# Engineering a nanobody against a Rhodococcus carrier protein

The target is a carrier domain-containing protein from Rhodococcus, and the sequence here may represent just one domain of it.

Target sequence: MQRSQFDSVLAALAPESVVAPDRPFSQSSIDSLGVVNILVAIEDAFGVEFDEQSLTAGMALSPDVLFDTVSNLAAA

Starting nanobody (VHH) sequence: DVQLVESGGGLVQPGGSLRLSCAASESISSIRLIAWYRQGPGEQRELVAVILRSGRAFYADSVKGRFTISRDNAKNMVYLLMSNLRPEDTAVYYCNRLSGGPWGQGTQVTVSS

Predicted starting complex, target first:
């Protein structure tokens, strides 16, 4: 999975998060609805599916952690 | 495809309340994420609220504390209860799956004195 493709999806919805990839979404200006929207956009773009626990806990993720998570789901 | 049809819009005074309904053509129990969107005059459609299969809900900051999304799987209905309405809530409201699906006609909400 290419990081540049991931960053492109993220940039469309949360451009400030792309420049701070180690910061959890909870420490940025994006709200929890925005994070759910990001997670679903990534599901669509990369053919993965998050469970509800992951969707509800998305604010604790950073772009870096999310990328690793999605890369592992896509490899499975 | 599940068809989702919006209703319940109308003209209301600032501070008023409305409940929007979203009727599904098929069972919604399998739909993971259902959302309400709105589109104001000359604006792009924006996401307002999402409800998960479990009933867990998420809201835009602009409506948090004033709007409540709910789902009734037995009736194949999704609702948006809007309270303390403001002129900036004026929009056509749509329900849809969060990840695409056909758009309905929407239901107009107008908040004006």

Residues are numbered sequentially along each chain, not by an antibody scheme. The site on the target is mostly helical, with hydrophobic L33, V36, V40 and L55, polar S32, N37 and T56, and acidic E43, D44 and E52. Loops supply D31, E49 and F50. All structures and binding effects described here are computed, not measured.

In the starting binder, R32 of CDR1 meets target E43, E49 and F50, while binder L33 (CDR1) and L98 (CDR3) rest against target V40. From CDR2, V50 and F58 lie around target L33, and binder L52, S54 and R56 reach target E52 or T56. Framework L47 contacts target L33 and N37, and framework D61 meets target D31.

## Trial 1: R32P and L98H

Together, R32P and L98H rank far worse than the starting design. Binder R32 originally forms a salt bridge with target E43, and binder L98 covers target V40. The variant cannot be placed reliably, so its contacts are unknown. Either the lost charge or the more polar side chain beside the valine could be responsible.

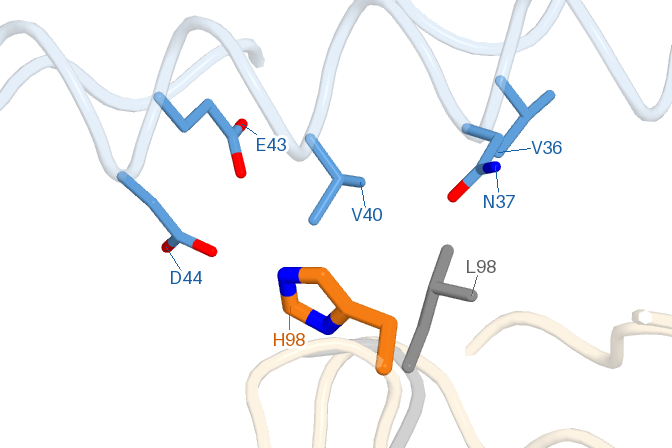
Binder mutation L98H is shown near target N37, V40 and D44, with the variant overlaid on the earlier pose, the old side chain gray, the new one orange and target residues blue. In every panel, a dashed line is a polar contact in that particular model; a bond that most other predictions lack is treated as absent in the text.

## Trial 2: R32E

R32E alone comes out far behind in the prediction. Arginine pairs with target E43, lies against E49 and donates a hydrogen bond to the F50 backbone. Glutamate yields no dependable pose, plausibly because it brings a negative charge to an already acidic patch.

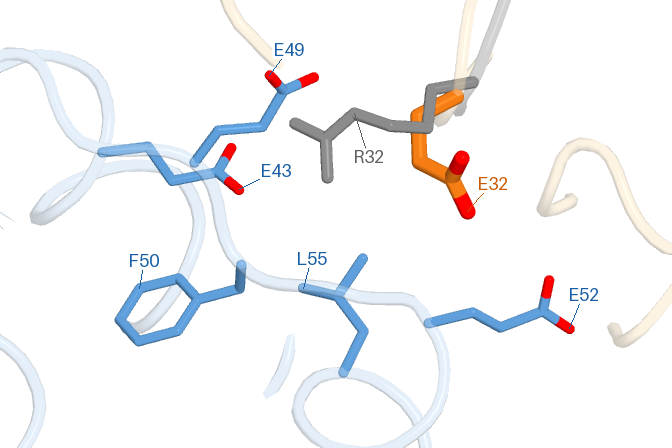
Binder mutation R32E is shown with target E43, E49 and F50.

## Trial 3: Y59L

Y59L, in CDR2, ranks better and gives the best design so far. Tyrosine and leucine both only graze target D31 and L33, so the contacts do not explain the gain.

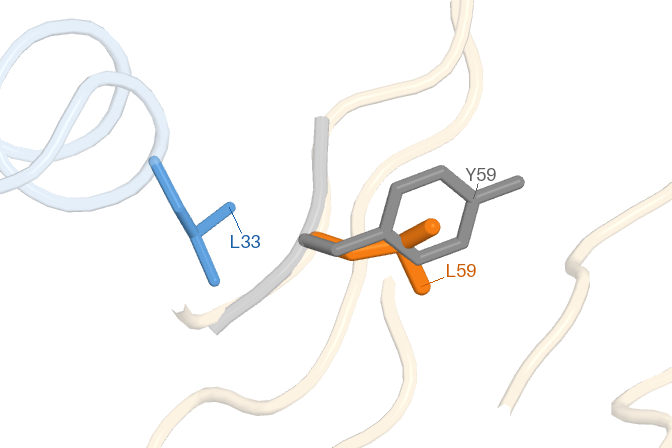
Binder mutation Y59L appears beside target L33.

## Trial 4: R56V

Added to the Y59L design, R56V leaves the ranking about the same and is not kept. In this background, either side chain makes only glancing contact with target T56, which suggests that the arginine contributes little.

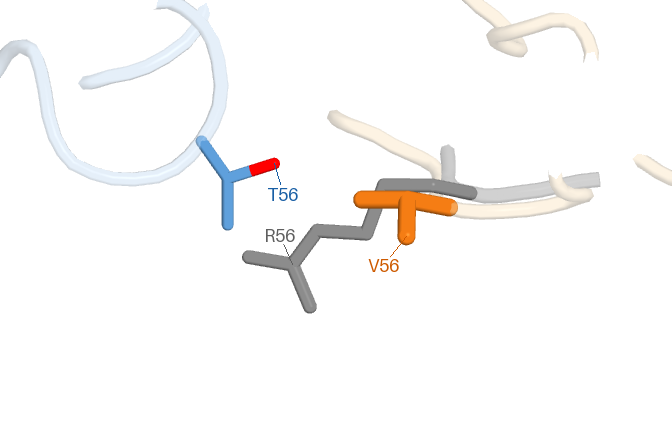
Binder mutation R56V is drawn with target T56.

## Trial 5: L33F

The binder mutation L33F is predicted to stabilize the complex and is carried forward with Y59L. Leucine and phenylalanine contact the same target residues, V40 and L55. The larger ring probably fills the space between these hydrophobic side chains more completely, improving the fit without needing new partners.

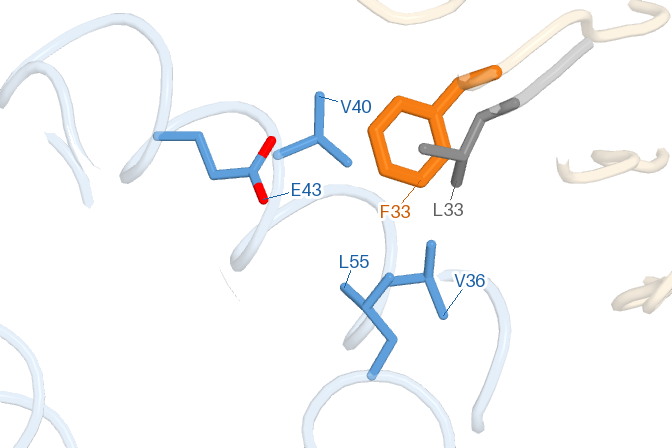
Binder mutation L33F is shown among target V36, V40, E43 and L55.

## Trial 6: R56V

With binder F33 in place, R56V is predicted to be harmless but brings no gain, so it is set aside. Both arginine and valine merely brush target E52 and T56, as expected of a position at the rim of the interface.

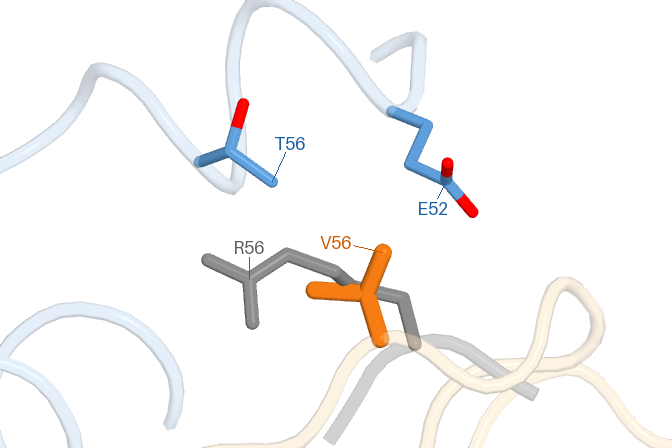
Binder mutation R56V appears near target E52 and T56.

## Trial 7: L98Y

L98Y ranks far worse than the best design so far. Tyrosine retains leucine's contact with target V40 and adds hydrogen bonds to target N37, including its backbone. Binder S54 also gains a backbone hydrogen bond to target E52. These additions do not account for the loss, although a rigid ring may fit poorly here, or burying its hydroxyl may cost more than the bonds repay.

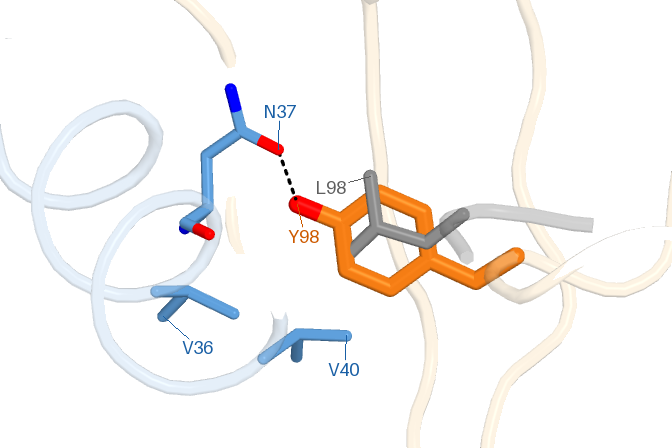
Binder mutation L98Y is shown against target V36, N37 and V40.

## Trial 8: L52F and R56V

The pair L52F and R56V comes out ahead in the prediction, and both mutations join the best design so far. Binder L52 contacts only target E52, whereas phenylalanine also reaches target V36 and L55. Binder position 56 stays peripheral. Since R56V alone is neutral in the same background, the ring's wider hydrophobic contact is the likely source of the gain.

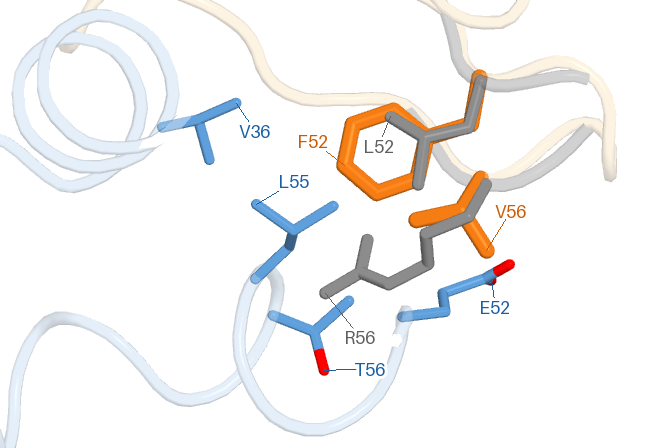
Binder mutations L52F and R56V are drawn with target V36, E52, L55 and T56.

## Trial 9: V50Y and S99A

Combining V50Y with S99A is predicted to be very harmful. Binder V50 sits against target L33, while binder S99 only skims target V40 and D44. No trustworthy pose emerges for the variant. Crowding by the much larger tyrosine is a reasonable guess, but neither mutation is tested alone.

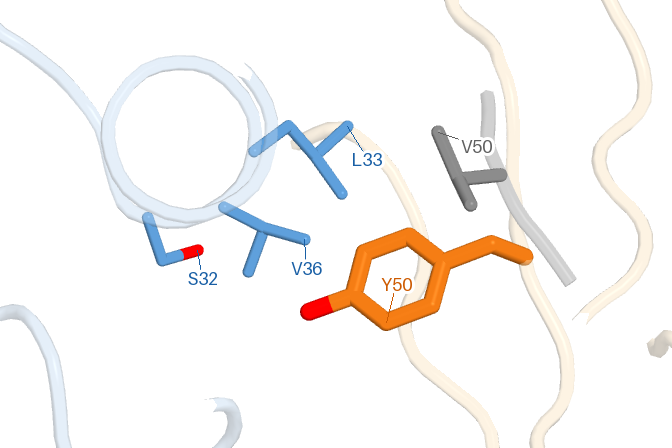
Binder mutation V50Y appears with target S32, L33 and V36.

## Trial 10: S30G and S99P

S30G with S99P ranks about level with the best design so far, and neither is retained. Binder position 30 has no lasting target contact before or after. Proline at binder position 99 turns a light touch on target D44 into closer contact, with no evident benefit.

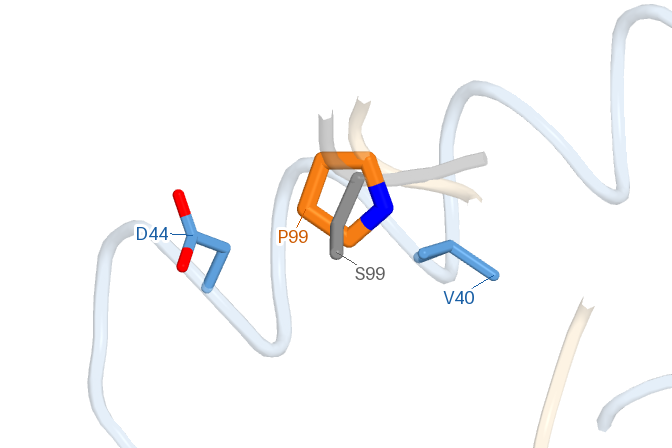
Binder mutation S99P is shown near target V40 and D44.

## Trial 11: F33T

F33T is predicted to destabilize the complex greatly. The ring's contacts with target V40 and L55 disappear, threonine finds no consistent partner, and neighboring binder R32 no longer rests against target E49. A short, polar side chain apparently cannot span this hydrophobic patch.

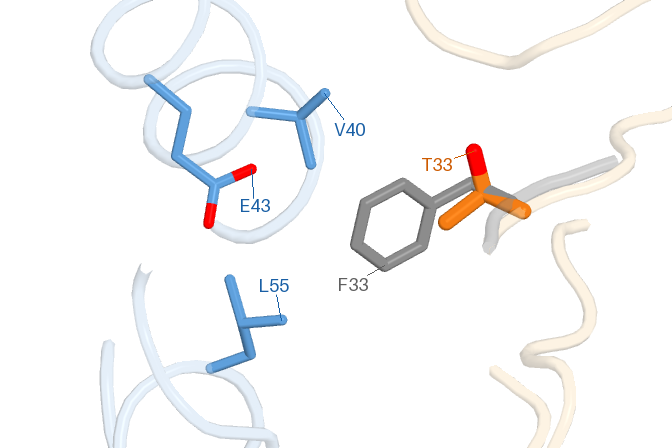
Binder mutation F33T is drawn with target V40, E43 and L55.

## Trial 12: F33H and S99P

The variant carrying F33H and S99P ranks worse. Histidine keeps contact with target V40 but trades target L55 for a hydrogen bond to E43, while proline again meets target D44. The pose shifts: binder V50 moves from target L33 to V36, and binder F52 gains target V40 and E43. Binder R32 loses its salt bridge to target E43 and its hydrogen bond to the F50 backbone.

Because S99P is tolerated alongside S30G, histidine is the likelier cause, perhaps by competing with the arginine for target E43.

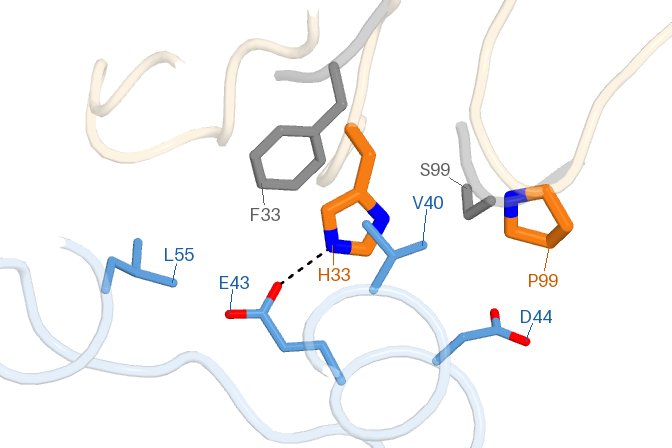
Binder mutations F33H and S99P appear with target V40, E43, D44 and L55.

## Trial 13: F58M and L98G

F58M and L98G together fall far behind in the prediction. Methionine preserves the ring's contacts with target S32 and T56 but loses hydrophobic L33 and V36. Glycine gives up target N37 and scarcely reaches V40. Binder R32 also loses a salt bridge to target E49, and binder F52 loses target V36. Thinner hydrophobic packing probably explains the result, though each mutation's share is unknown.

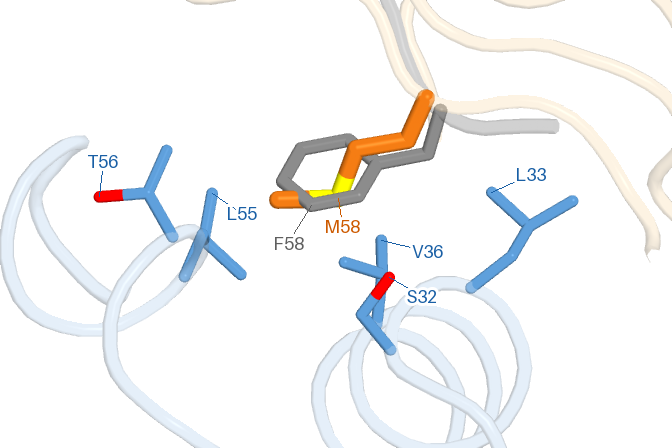
Binder mutation F58M is shown with target S32, L33, V36 and T56.

## Trial 14: R32Y

R32Y ranks far worse. In the best design so far, the arginine forms salt bridges with target E43 and E49 and a hydrogen bond to the F50 backbone. With tyrosine, the binder's placement becomes uncertain, suggesting that bulk and a hydroxyl cannot replace the charged group.

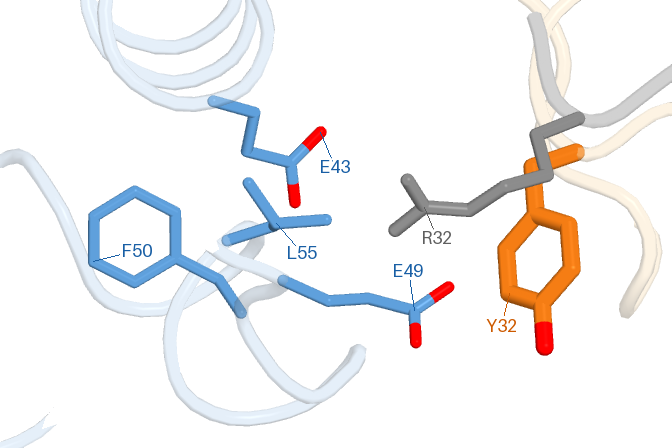
Binder mutation R32Y appears beside target E43, E49, F50 and L55.

## Trial 15: S30G

On its own, S30G is predicted to be neutral and is not adopted. Neither serine nor glycine engages the target consistently, so there seems to be little to gain or lose at this CDR1 position.

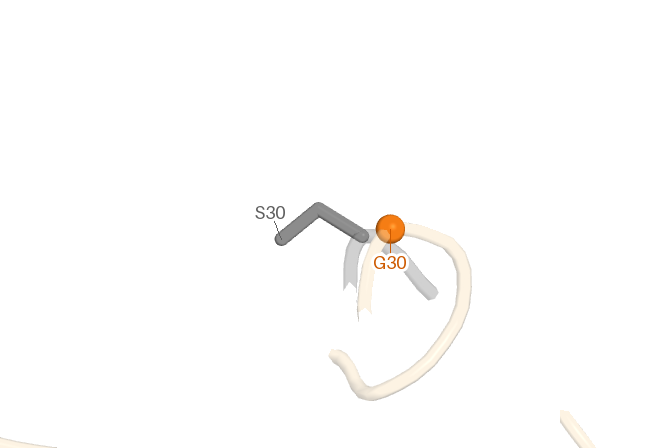
Binder mutation S30G is shown with no target residue close enough to draw.

## Trial 16: R32N

R32N is predicted to be strongly harmful. The arginine's links to target E43, E49 and F50 vanish, with no stable replacement. Asparagine can donate hydrogen bonds, but it is uncharged and probably too short to reach these partners.

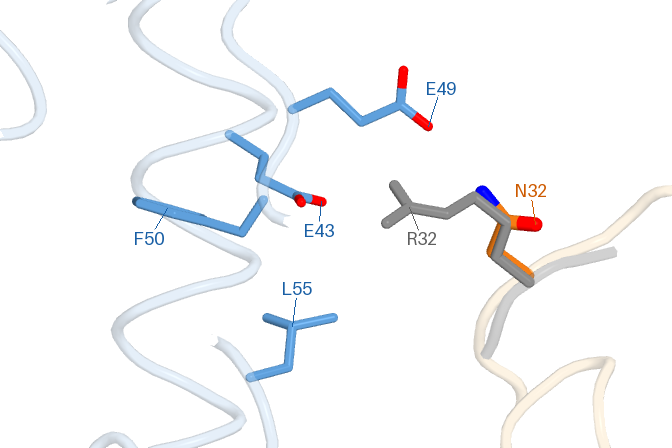
Binder mutation R32N is drawn with target E43, E49, F50 and L55.

## Trial 17: F52L and L98M

F52L with L98M comes out about even in the prediction, leaving the best design so far unchanged. Leucine keeps target E52 but loses V36 and L55, while methionine preserves the contacts with target N37 and V40. Binder F33 gains contact with target E43, and binder S54 gains a backbone hydrogen bond to target E52. These additions, or the flexible methionine itself, may offset the loss of the ring.

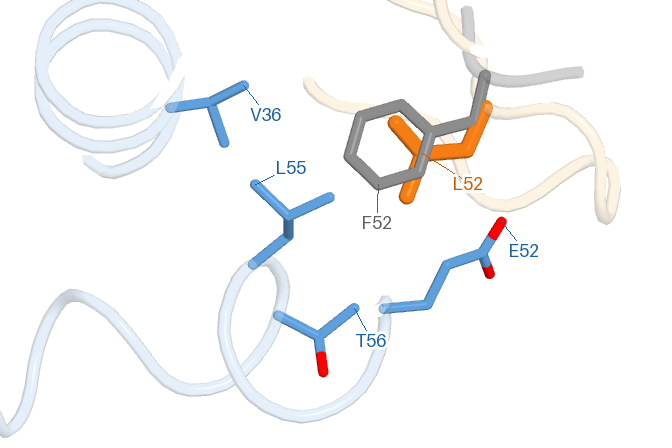
Binder mutation F52L is shown among target V36, E52, L55 and T56.

## Trial 18: R32E and F52I

Paired with F52I, R32E ranks far worse. Glutamate holds none of the arginine's contacts with target E43, E49 and F50, and isoleucine retains only target E52. Binder F58 exchanges target S32 for L55. Given trial 2, the charge reversal could explain the outcome by itself, so little can be concluded about isoleucine.

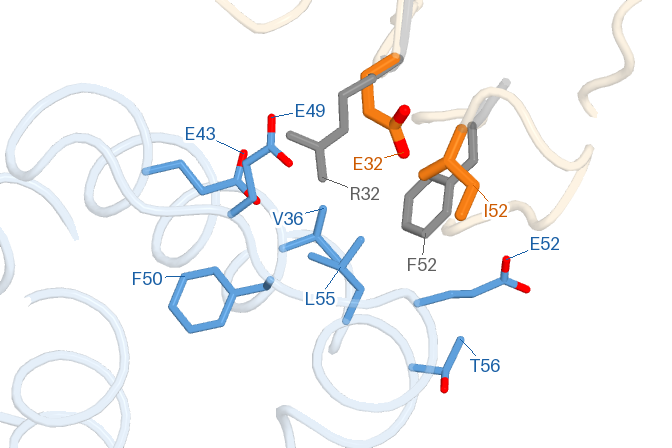
Binder mutations R32E and F52I appear with target V36, E43, E49, F50, E52 and L55.

## The final design

The best design overall comes from trial 8 and carries L33F, L52F, R56V and Y59L. It ranks far better than the start, and its interface is predicted with confidence.

Final sequence: DVQLVESGGGLVQPGGSLRLSCAASESISSIRFIAWYRQGPGEQRELVAVIFRSGVAFLADSVKGRFTISRDNAKNMVYLLMSNLRPEDTAVYYCNRLSGGPWGQGTQVTVSS

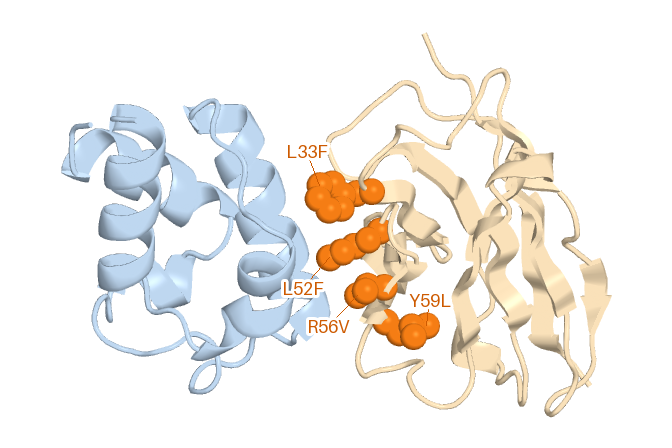
The whole final complex is shown with the target pale blue, the binder pale orange and the side chains that differ from the start as orange spheres.

## What this target wants from a binder

The predictions favor a positively charged anchor beside a well-covered hydrophobic patch. The anchor is binder R32, which engages target E43, E49 and the F50 backbone. Every variant that replaces it ranks far worse.

Over the patch, they favor phenylalanine at binder position 33, against target V40 and L55. Phenylalanine also appears to suit binder position 52, although leucine there does about as well when paired with L98M. Binder position 98 seems to prefer a nonaromatic hydrophobic side chain, such as leucine or methionine. Binder V50 and F58, around target L33, are best retained, though that evidence comes from paired mutations. Binder L47, S54 and D61 complete the modelled interface but are untested.

At the binder's edge, leucine is favored over tyrosine at position 59 for no clear structural reason, and positions 30 and 56 tolerate the mutations tried. The predictions argue against removing or reversing the charge at binder position 32, placing a small or polar residue at 33, or introducing tyrosine at 98, even when the substitution offers new hydrogen bonds.